# A Nanobody Against the Acetolactate Synthase Small Subunit

An aspartate sits on a helix among several lysines, an acidic residue in largely basic company. It marks the site studied here on the acetolactate synthase small subunit from Coriobacteriia, where the helix runs through a short loop into a strand.

Target sequence: MDKVLSVENFTLSIIVANRAGALSRVTGLFSRRGYNIDTLTVSPMVEDVTMSRIIMTSSGDEATRKQIIKQLDKLFDVKEVKLI

Starting nanobody: QVQLVESGGGSVQAGGSLRLSCAASGTISYILAYGWFRQAPGKEREGVAALNPHLDRTYYADSVKGRFTVSLDNAKNTVYLQMNSLKPEDTALYYCAAGLSISPRKRLTGPYDYWGQGTQVTVSA

Predicted complex (target, then binder):
Amino acid sequence: MDKVLSVENFTLSIIVANRAGALSRVTGLFSRRGYNIDTLTVSPMVEDVTMSRIIMTSSGDEATRKQIIKQLDKLFDVKEVKLI
Amino acid sequence: QVQLVESGGGSVQAGGSLRLSCAASGTISYILAYGWFRQAPGKEREGVAALNPHLDRTYYADSVKGRFTVSLDNAKNTVYLQMNSLKPEDTALYYCAAGLSISPRKRLTGPYDYWGQGTQVTVSA
Repeated sequence: MDKVLSVENFTLSIIVANRAGALSRVTGLFSRRGYNIDTLTVSPMVEDVTMSRIIMTSSGDEATRKQIIKQLDKLFDVKEVKLI
Repeated sequence: QVQLVESGGGSVQAGGSLRLSCAASGTISYILAYGWFRQAPGKEREGVAALNPHLDRTYYADSVKGRFTVSLDNAKNTVYLQMNSLKPEDTALYYCAAGLSISPRKRLTGPYDYWGQGTQVTVSA
């Protein structure tokens, strides 16, 4: 059964190095490409305080989601990307 | 949940070829990485090949580059490992793995969340 092929909400878990500028570089990816950020939460990781977890909800079609993941993969501060 | 079922293992002479298959089922739209691993007797398990569907990229261990090819058939949700020019040192139990995450610096090691039962490949001299 086909869903309407349109904008859907999705949530990403992104682990980044806890360095100055890392969050800015992640969010800048969205602003430069005109992607909306619906929600954003950032917390240091309990397991490794040198890293932070970003929980980000965004919206877009499947092509947009794939492009976002591709661009996050290119950022050197990004250690893990998970679709949740 | 994701289930992975490997097939295609067997015995071949050195220089031969085999094609391993890994059929994925369940909530597969969340899979961001597939990997093939192998473990020979007395050795630690090692990553052989990886495929990141969202990135259209594949990765290989140095020991298999040019001989092995990983691919994905989206229509069948099946990952293949084509193994050519097989050598006795390729003898191992081969596992398919799937991950819900990608780790840019750990393509061949993981982490991977789901694993198959393994299929034996035996290469005789």

All structures are computed, and each change in binding is a prediction from the modelled interface, not a measurement. Residues are numbered sequentially along each chain, without an antibody numbering scheme.

The aspartate is target Asp73. In the starting design, it forms a salt bridge with binder Arg107 and touches binder Leu55 and Ile102. Of the nanobody's three binding loops, CDR2 lies against the target helix, while CDR3 follows the target strand from Lys79 to Lys82. Each variant is made from the current lead, the best design so far, beginning with the starting sequence.

## Around target Asp73 and Lys79

When the mutation Arg107 to Tyr is introduced into CDR3, predicted binding declines sharply. The arginine pairs its positive charge with target Asp73, an interaction that neutral tyrosine cannot reproduce. The variant has no reliable modelled position on the target, so the lost salt bridge is a likely cause but remains an inference. Arg107 stays.

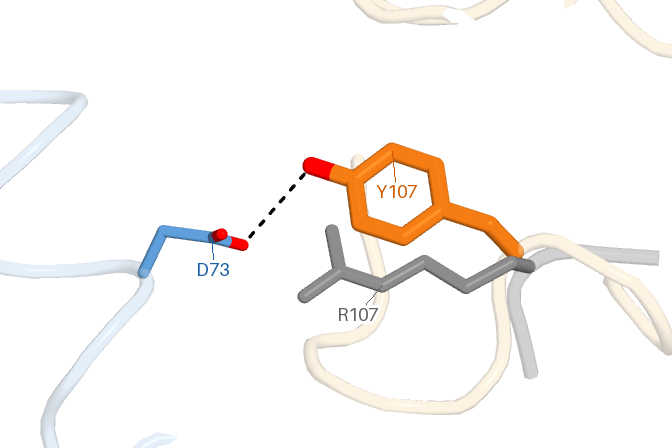
Binder Arg107 to Tyr beside target Asp73, with the old side chain in gray, the new one in orange and the target in blue. The close-ups each come from a single predicted structure, whose polar contacts are dashed; the text goes by what most predictions agree on, which may be fewer bonds.

The Leu55 to Phe variant is predicted to lose affinity. In CDR2, Leu55 rests against target Lys70 and Asp73, and with phenylalanine the arrangement of the complex becomes uncertain. Both side chains are hydrophobic, which suggests that shape matters: a broad, rigid ring may fit this part of the helix poorly. The leucine is kept.

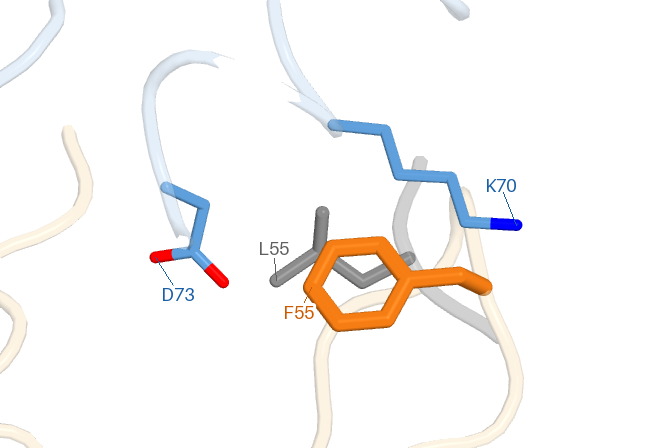
Binder Leu55 to Phe, with target Lys70 and Asp73.

Together, Arg105 to Leu and Arg107 to Leu leave the binder's predicted hold on the target much looser. Binder Arg105 lies near the like charge of target Lys79, so a neutral replacement could relieve repulsion, but the second mutation removes the salt bridge to Asp73. No dependable complex emerges. The result agrees with the earlier loss at position 107, although the two CDR3 mutations cannot be judged separately. Neither is carried forward.

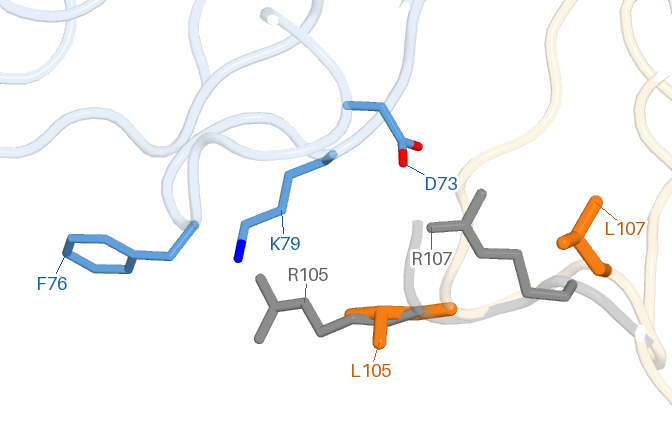
Binder Arg105 to Leu and Arg107 to Leu, laid onto the earlier design's pose, with target Asp73, Phe76 and Lys79.

## The loop between helix and strand

With Pro104 to Lys in place, predicted binding rises greatly, and this variant becomes the current lead. The CDR3 proline simply rests against target Lys79. The lysine lies along target Asp73 and Val78 and forms hydrogen bonds to the backbone of Asp73, Leu75 and Val78, while its own backbone bonds to that of Lys79.

The end of a helix exposes carbonyl oxygens, which suit the ammonium group of a lysine. Replacing proline also restores a backbone NH. Both features plausibly contribute, though the rest of the interface shifts too. Binder Tyr30 and Leu32 gain contact with target Arg65 and Leu83, respectively. Binder Arg105 no longer crowds the charge of Lys79, and Ile102 gives up its packing against Asp73 and Val81.

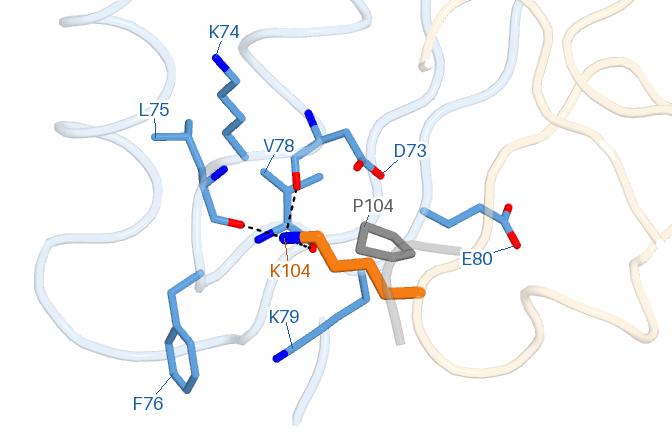
Binder Pro104 to Lys, with target residues including Asp73, Leu75, Val78 and Lys79.

If Leu100 to Glu and Lys104 to Tyr are made together, the nanobody is expected to bind far worse. In the current lead, the backbone of Leu100 bonds to that of target Leu83, and Lys104 reaches into the target loop. The variant cannot be placed with confidence. Tyrosine lacks lysine's charged tip, and glutamate brings a charge near hydrophobic Leu83, so either CDR3 mutation could be responsible. Both are dropped.

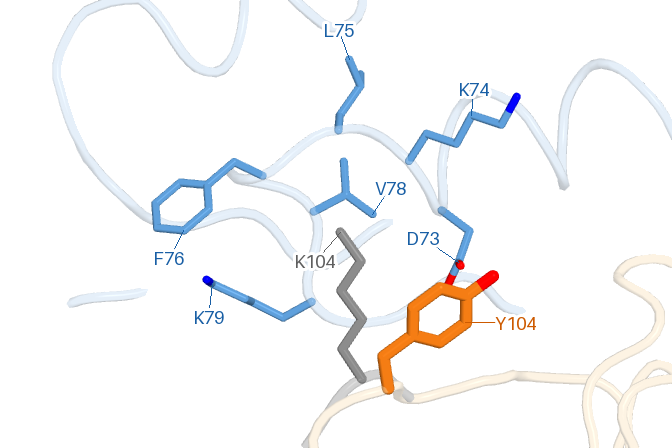
Binder Lys104 to Tyr, laid onto the earlier design's pose, with target residues including Asp73, Leu75, Val78 and Lys79.

## Side chains along the helix and strand

Tyr30 to Ile, applied to the current lead, yields a much looser binder in the prediction. This CDR1 tyrosine spans target Arg65 and Leu83, whereas the shorter isoleucine only grazes Leu83. Binder Leu32 also loses contact with target Ile69, and a new salt bridge from binder Asp56 to target Lys70 does not make up the difference. The reach and flat face of the ring appear to matter, and Tyr30 is retained.

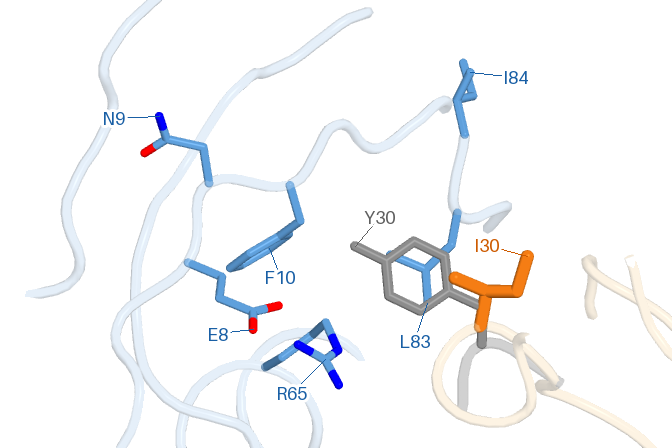
Binder Tyr30 to Ile, with target residues including Glu8, Arg65 and Leu83.

When Leu55 to Gly is introduced, predicted binding declines steeply. Glycine has no side chain to lay against target Lys70 and Asp73, and it also makes the CDR2 backbone more flexible. Either effect could explain why the modelled complex is poorly defined. Set beside the phenylalanine result, this suggests that position 55 needs some bulk, in a suitable shape. Leu55 stays.

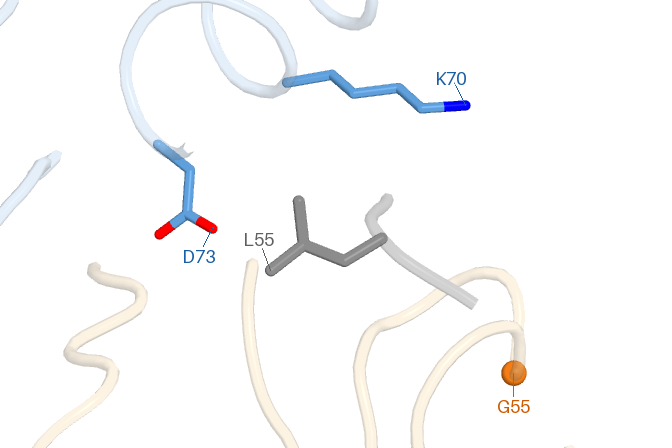
Binder Leu55 to Gly, laid onto the earlier design's pose, with target Lys70 and Asp73.

The variant combining Ser101 to Gln and Lys104 to Ile suffers a large loss of predicted affinity. In the current lead, Ser101 touches target Lys82, but the variant's contacts are too uncertain to describe. An isoleucine side chain cannot donate the hydrogen bonds that Lys104 makes to the target backbone, which offers a reasonable explanation. The longer glutamine may also contribute, and both mutations are set aside.

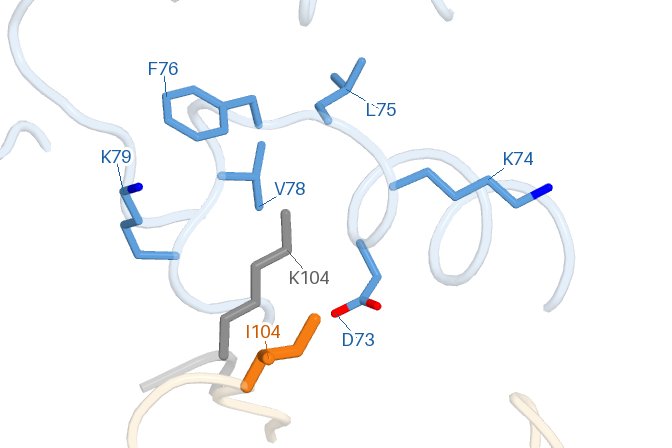
Binder Lys104 to Ile, laid onto the earlier design's pose, with target residues including Asp73, Leu75, Val78 and Lys79.

Ser29 to Ile and Ile102 to Met together leave the predicted hold far looser than that of the current lead. The local changes look mild. In CDR1, Ile29 brushes target Arg65, as serine does, and also Leu83. In CDR3, Met102 keeps the backbone hydrogen bond to target Val81 and adds contact with Asp73, while Lys104 gains contact with Lys79.

The losses appear in neighbouring CDR1 residues: Tyr30 leaves target Arg65, and Leu32 leaves Ile69 and Leu83. Disturbed CDR1 packing may therefore be the cause, although this pair cannot show which mutation disturbs it. Neither is kept.

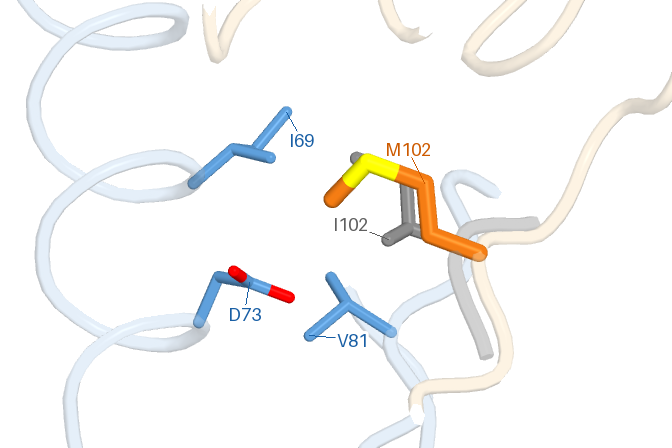
Binder Ile102 to Met, with target Ile69, Asp73 and Val81.

## Around target Ile69

With His54 to Leu in place, predicted binding rises, and the variant becomes the current lead. The CDR2 histidine touches target Lys66 and Ile69, and leucine keeps these contacts while extending to Lys70. Lysines are charged only at their tips, so their hydrocarbon stems can join Ile69 in a nonpolar patch that probably suits leucine better. Elsewhere, binder Tyr30 gains a hydrogen bond to target Glu8, and binder Lys104 and Arg105 settle against Lys79.

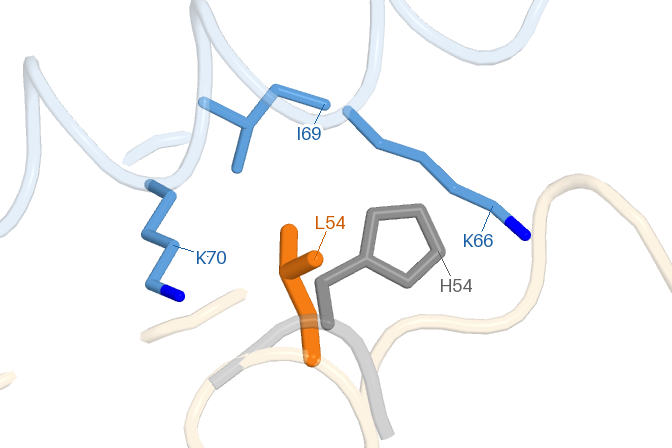
Binder His54 to Leu, with target Lys66, Ile69 and Lys70.

If Ile102 to Met is made alone, the nanobody is expected to bind about equally well. Methionine reaches target Ile69 and Asp73 and preserves the backbone bond to Val81, while binder Arg105 loses contact with Lys79. The added packing brings no clear benefit, so Ile102 stays. This result points toward Ser29 to Ile as the trouble in the earlier pair, though the current lead has changed in between.

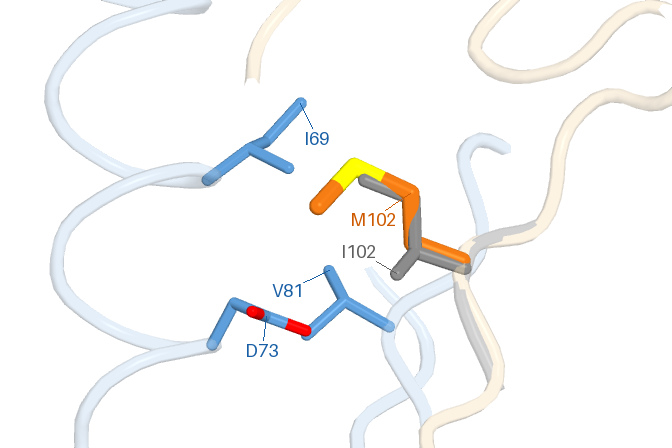
Binder Ile102 to Met as a single mutation, with target Ile69, Asp73 and Val81.

## Charged residues on the strands

Ser101 to Thr and Pro111 to Glu, applied together in CDR3, yield a tighter predicted binder that becomes the current lead. Threonine lies against target Glu80 and Lys82, just as serine does. Pro111 scarcely reaches Glu80, whereas Glu111 rests against Lys82 and forms a salt bridge with it.

That pairing is an attractive explanation, but it replaces a bridge from binder Asp113 to the same lysine. Binder Arg57 also gains a salt bridge to target Asp73. The improvement must therefore be credited to the two mutations jointly.

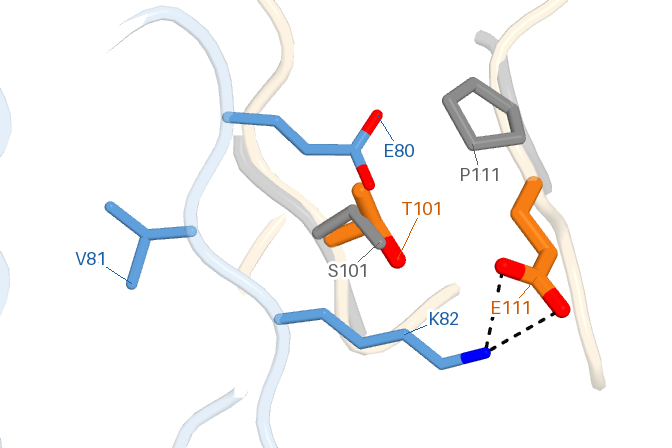
Binder Ser101 to Thr and Pro111 to Glu, with target Glu80, Val81 and Lys82.

The Ser29 to Lys variant keeps roughly the same predicted affinity. Ser29 makes a backbone hydrogen bond to target Arg65. Lysine instead forms a salt bridge with target Glu8 and touches Glu62. The exchange appears to be even, perhaps because water competes for charges at a protein surface. Position 29 can evidently accept a longer side chain, but the current lead keeps its serine.

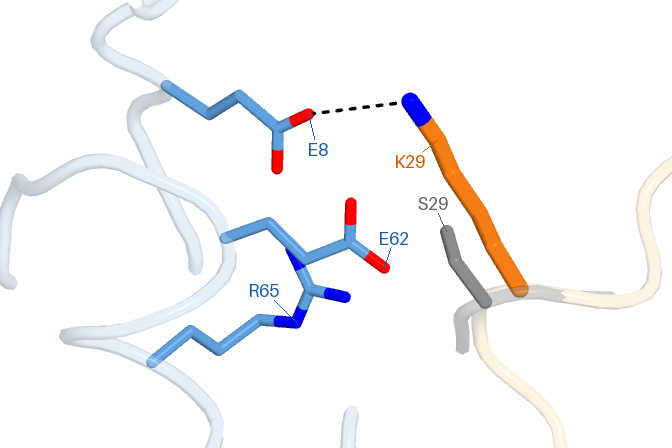
Binder Ser29 to Lys, with target Glu8, Glu62 and Arg65.

## The helix face from Ile69 to Lys74

Leu55 to Arg leaves the predicted hold about as it was. Where leucine touches target Lys70 and Asp73, arginine lies along Asp73 and Lys74, forming a salt bridge with Asp73 and a hydrogen bond to its backbone. Binder Asn52 and Ile102 also gain contacts with this aspartate. However, binder Arg57 loses its bridge to it, and Leu54 parts from target Lys70. Gains and losses seem to cancel, and the mutation is not adopted.

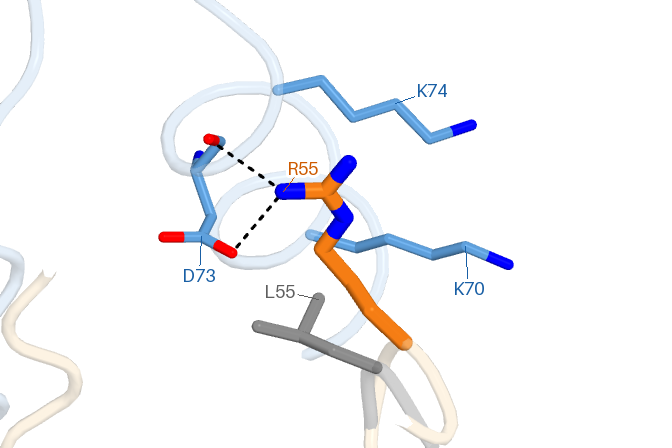
Binder Leu55 to Arg, with target Lys70, Asp73 and Lys74.

With Leu55 to Met in place, predicted binding stays about level. Methionine preserves the contacts with target Lys70 and Asp73 and adds Lys74. Leucine, methionine and arginine all offer an aliphatic stretch that can lie along the helix, which may be what glycine and phenylalanine fail to supply. The current lead is unchanged.

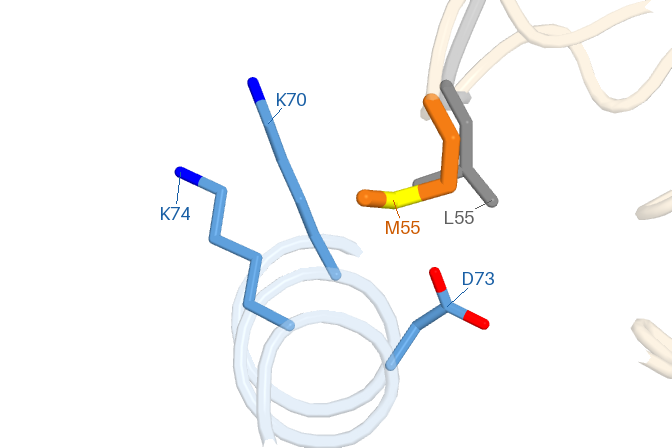
Binder Leu55 to Met, with target Lys70, Asp73 and Lys74.

If Leu32 to Pro is made, the nanobody is predicted to bind far worse. This CDR1 leucine makes a hydrophobic contact with target Ile69, and the proline variant has no trustworthy placement. Proline shortens the side chain's reach, removes a backbone NH and restricts the chain, so it may damage both the contact and the shape of the loop. Leu32 is retained.

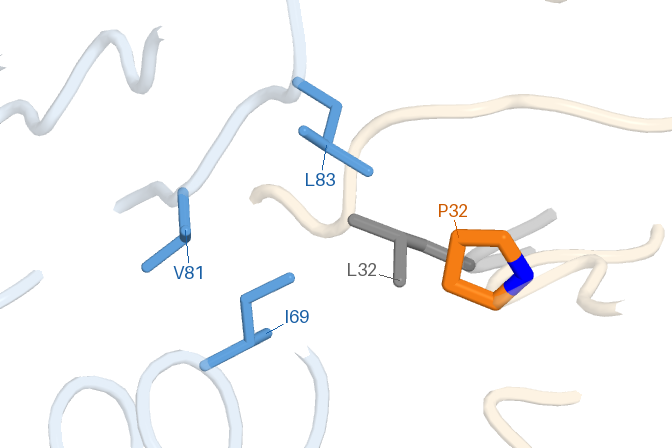
Binder Leu32 to Pro, laid onto the earlier design's pose, with target Ile69, Val81 and Leu83.

## The whole interface

The best design carries His54 to Leu, Ser101 to Thr, Pro104 to Lys and Pro111 to Glu. Its interface is modelled with confidence, and its predicted binding is far better than that of the starting nanobody.

Final sequence: QVQLVESGGGSVQAGGSLRLSCAASGTISYILAYGWFRQAPGKEREGVAALNPLLDRTYYADSVKGRFTVSLDNAKNTVYLQMNSLKPEDTALYYCAAGLTISKRKRLTGEYDYWGQGTQVTVSA

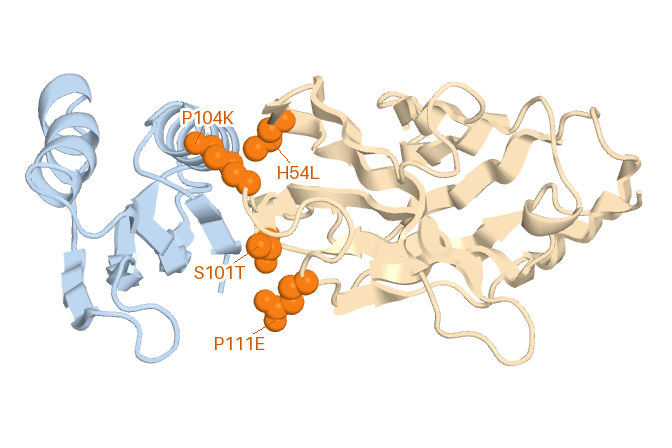
The final complex, with the target in pale blue, the binder in pale orange and the side chains that differ from the start as orange spheres.

Above all, the predictions favor a lysine at binder position 104, where it bonds to the target backbone as the helix turns into the loop. Beside it, binder positions 100, 102 and 104 make backbone hydrogen bonds to target Leu83, Val81 and Lys79. Thr101 and Glu111 are favored as a pair near target Glu80 and Lys82.

On the helix, the predictions favor leucines at binder positions 32 and 54 against Ile69, and leucine, methionine or arginine at 55. A tyrosine at 30 links target Glu8, Arg65 and Leu83. Target Asp73 seems to want a positive partner, supplied by binder Arg107 at the start and by Arg57 in the final model.

The predictions argue against glycine or phenylalanine at 55, isoleucine at 30 and proline at 32. Every variant that replaces Lys104 or Arg107 also fares much worse, as does the pair containing isoleucine at 29. New contacts alone are a poor guide: those offered by Lys29, Arg55, Met55 and Met102 leave predicted binding essentially unchanged.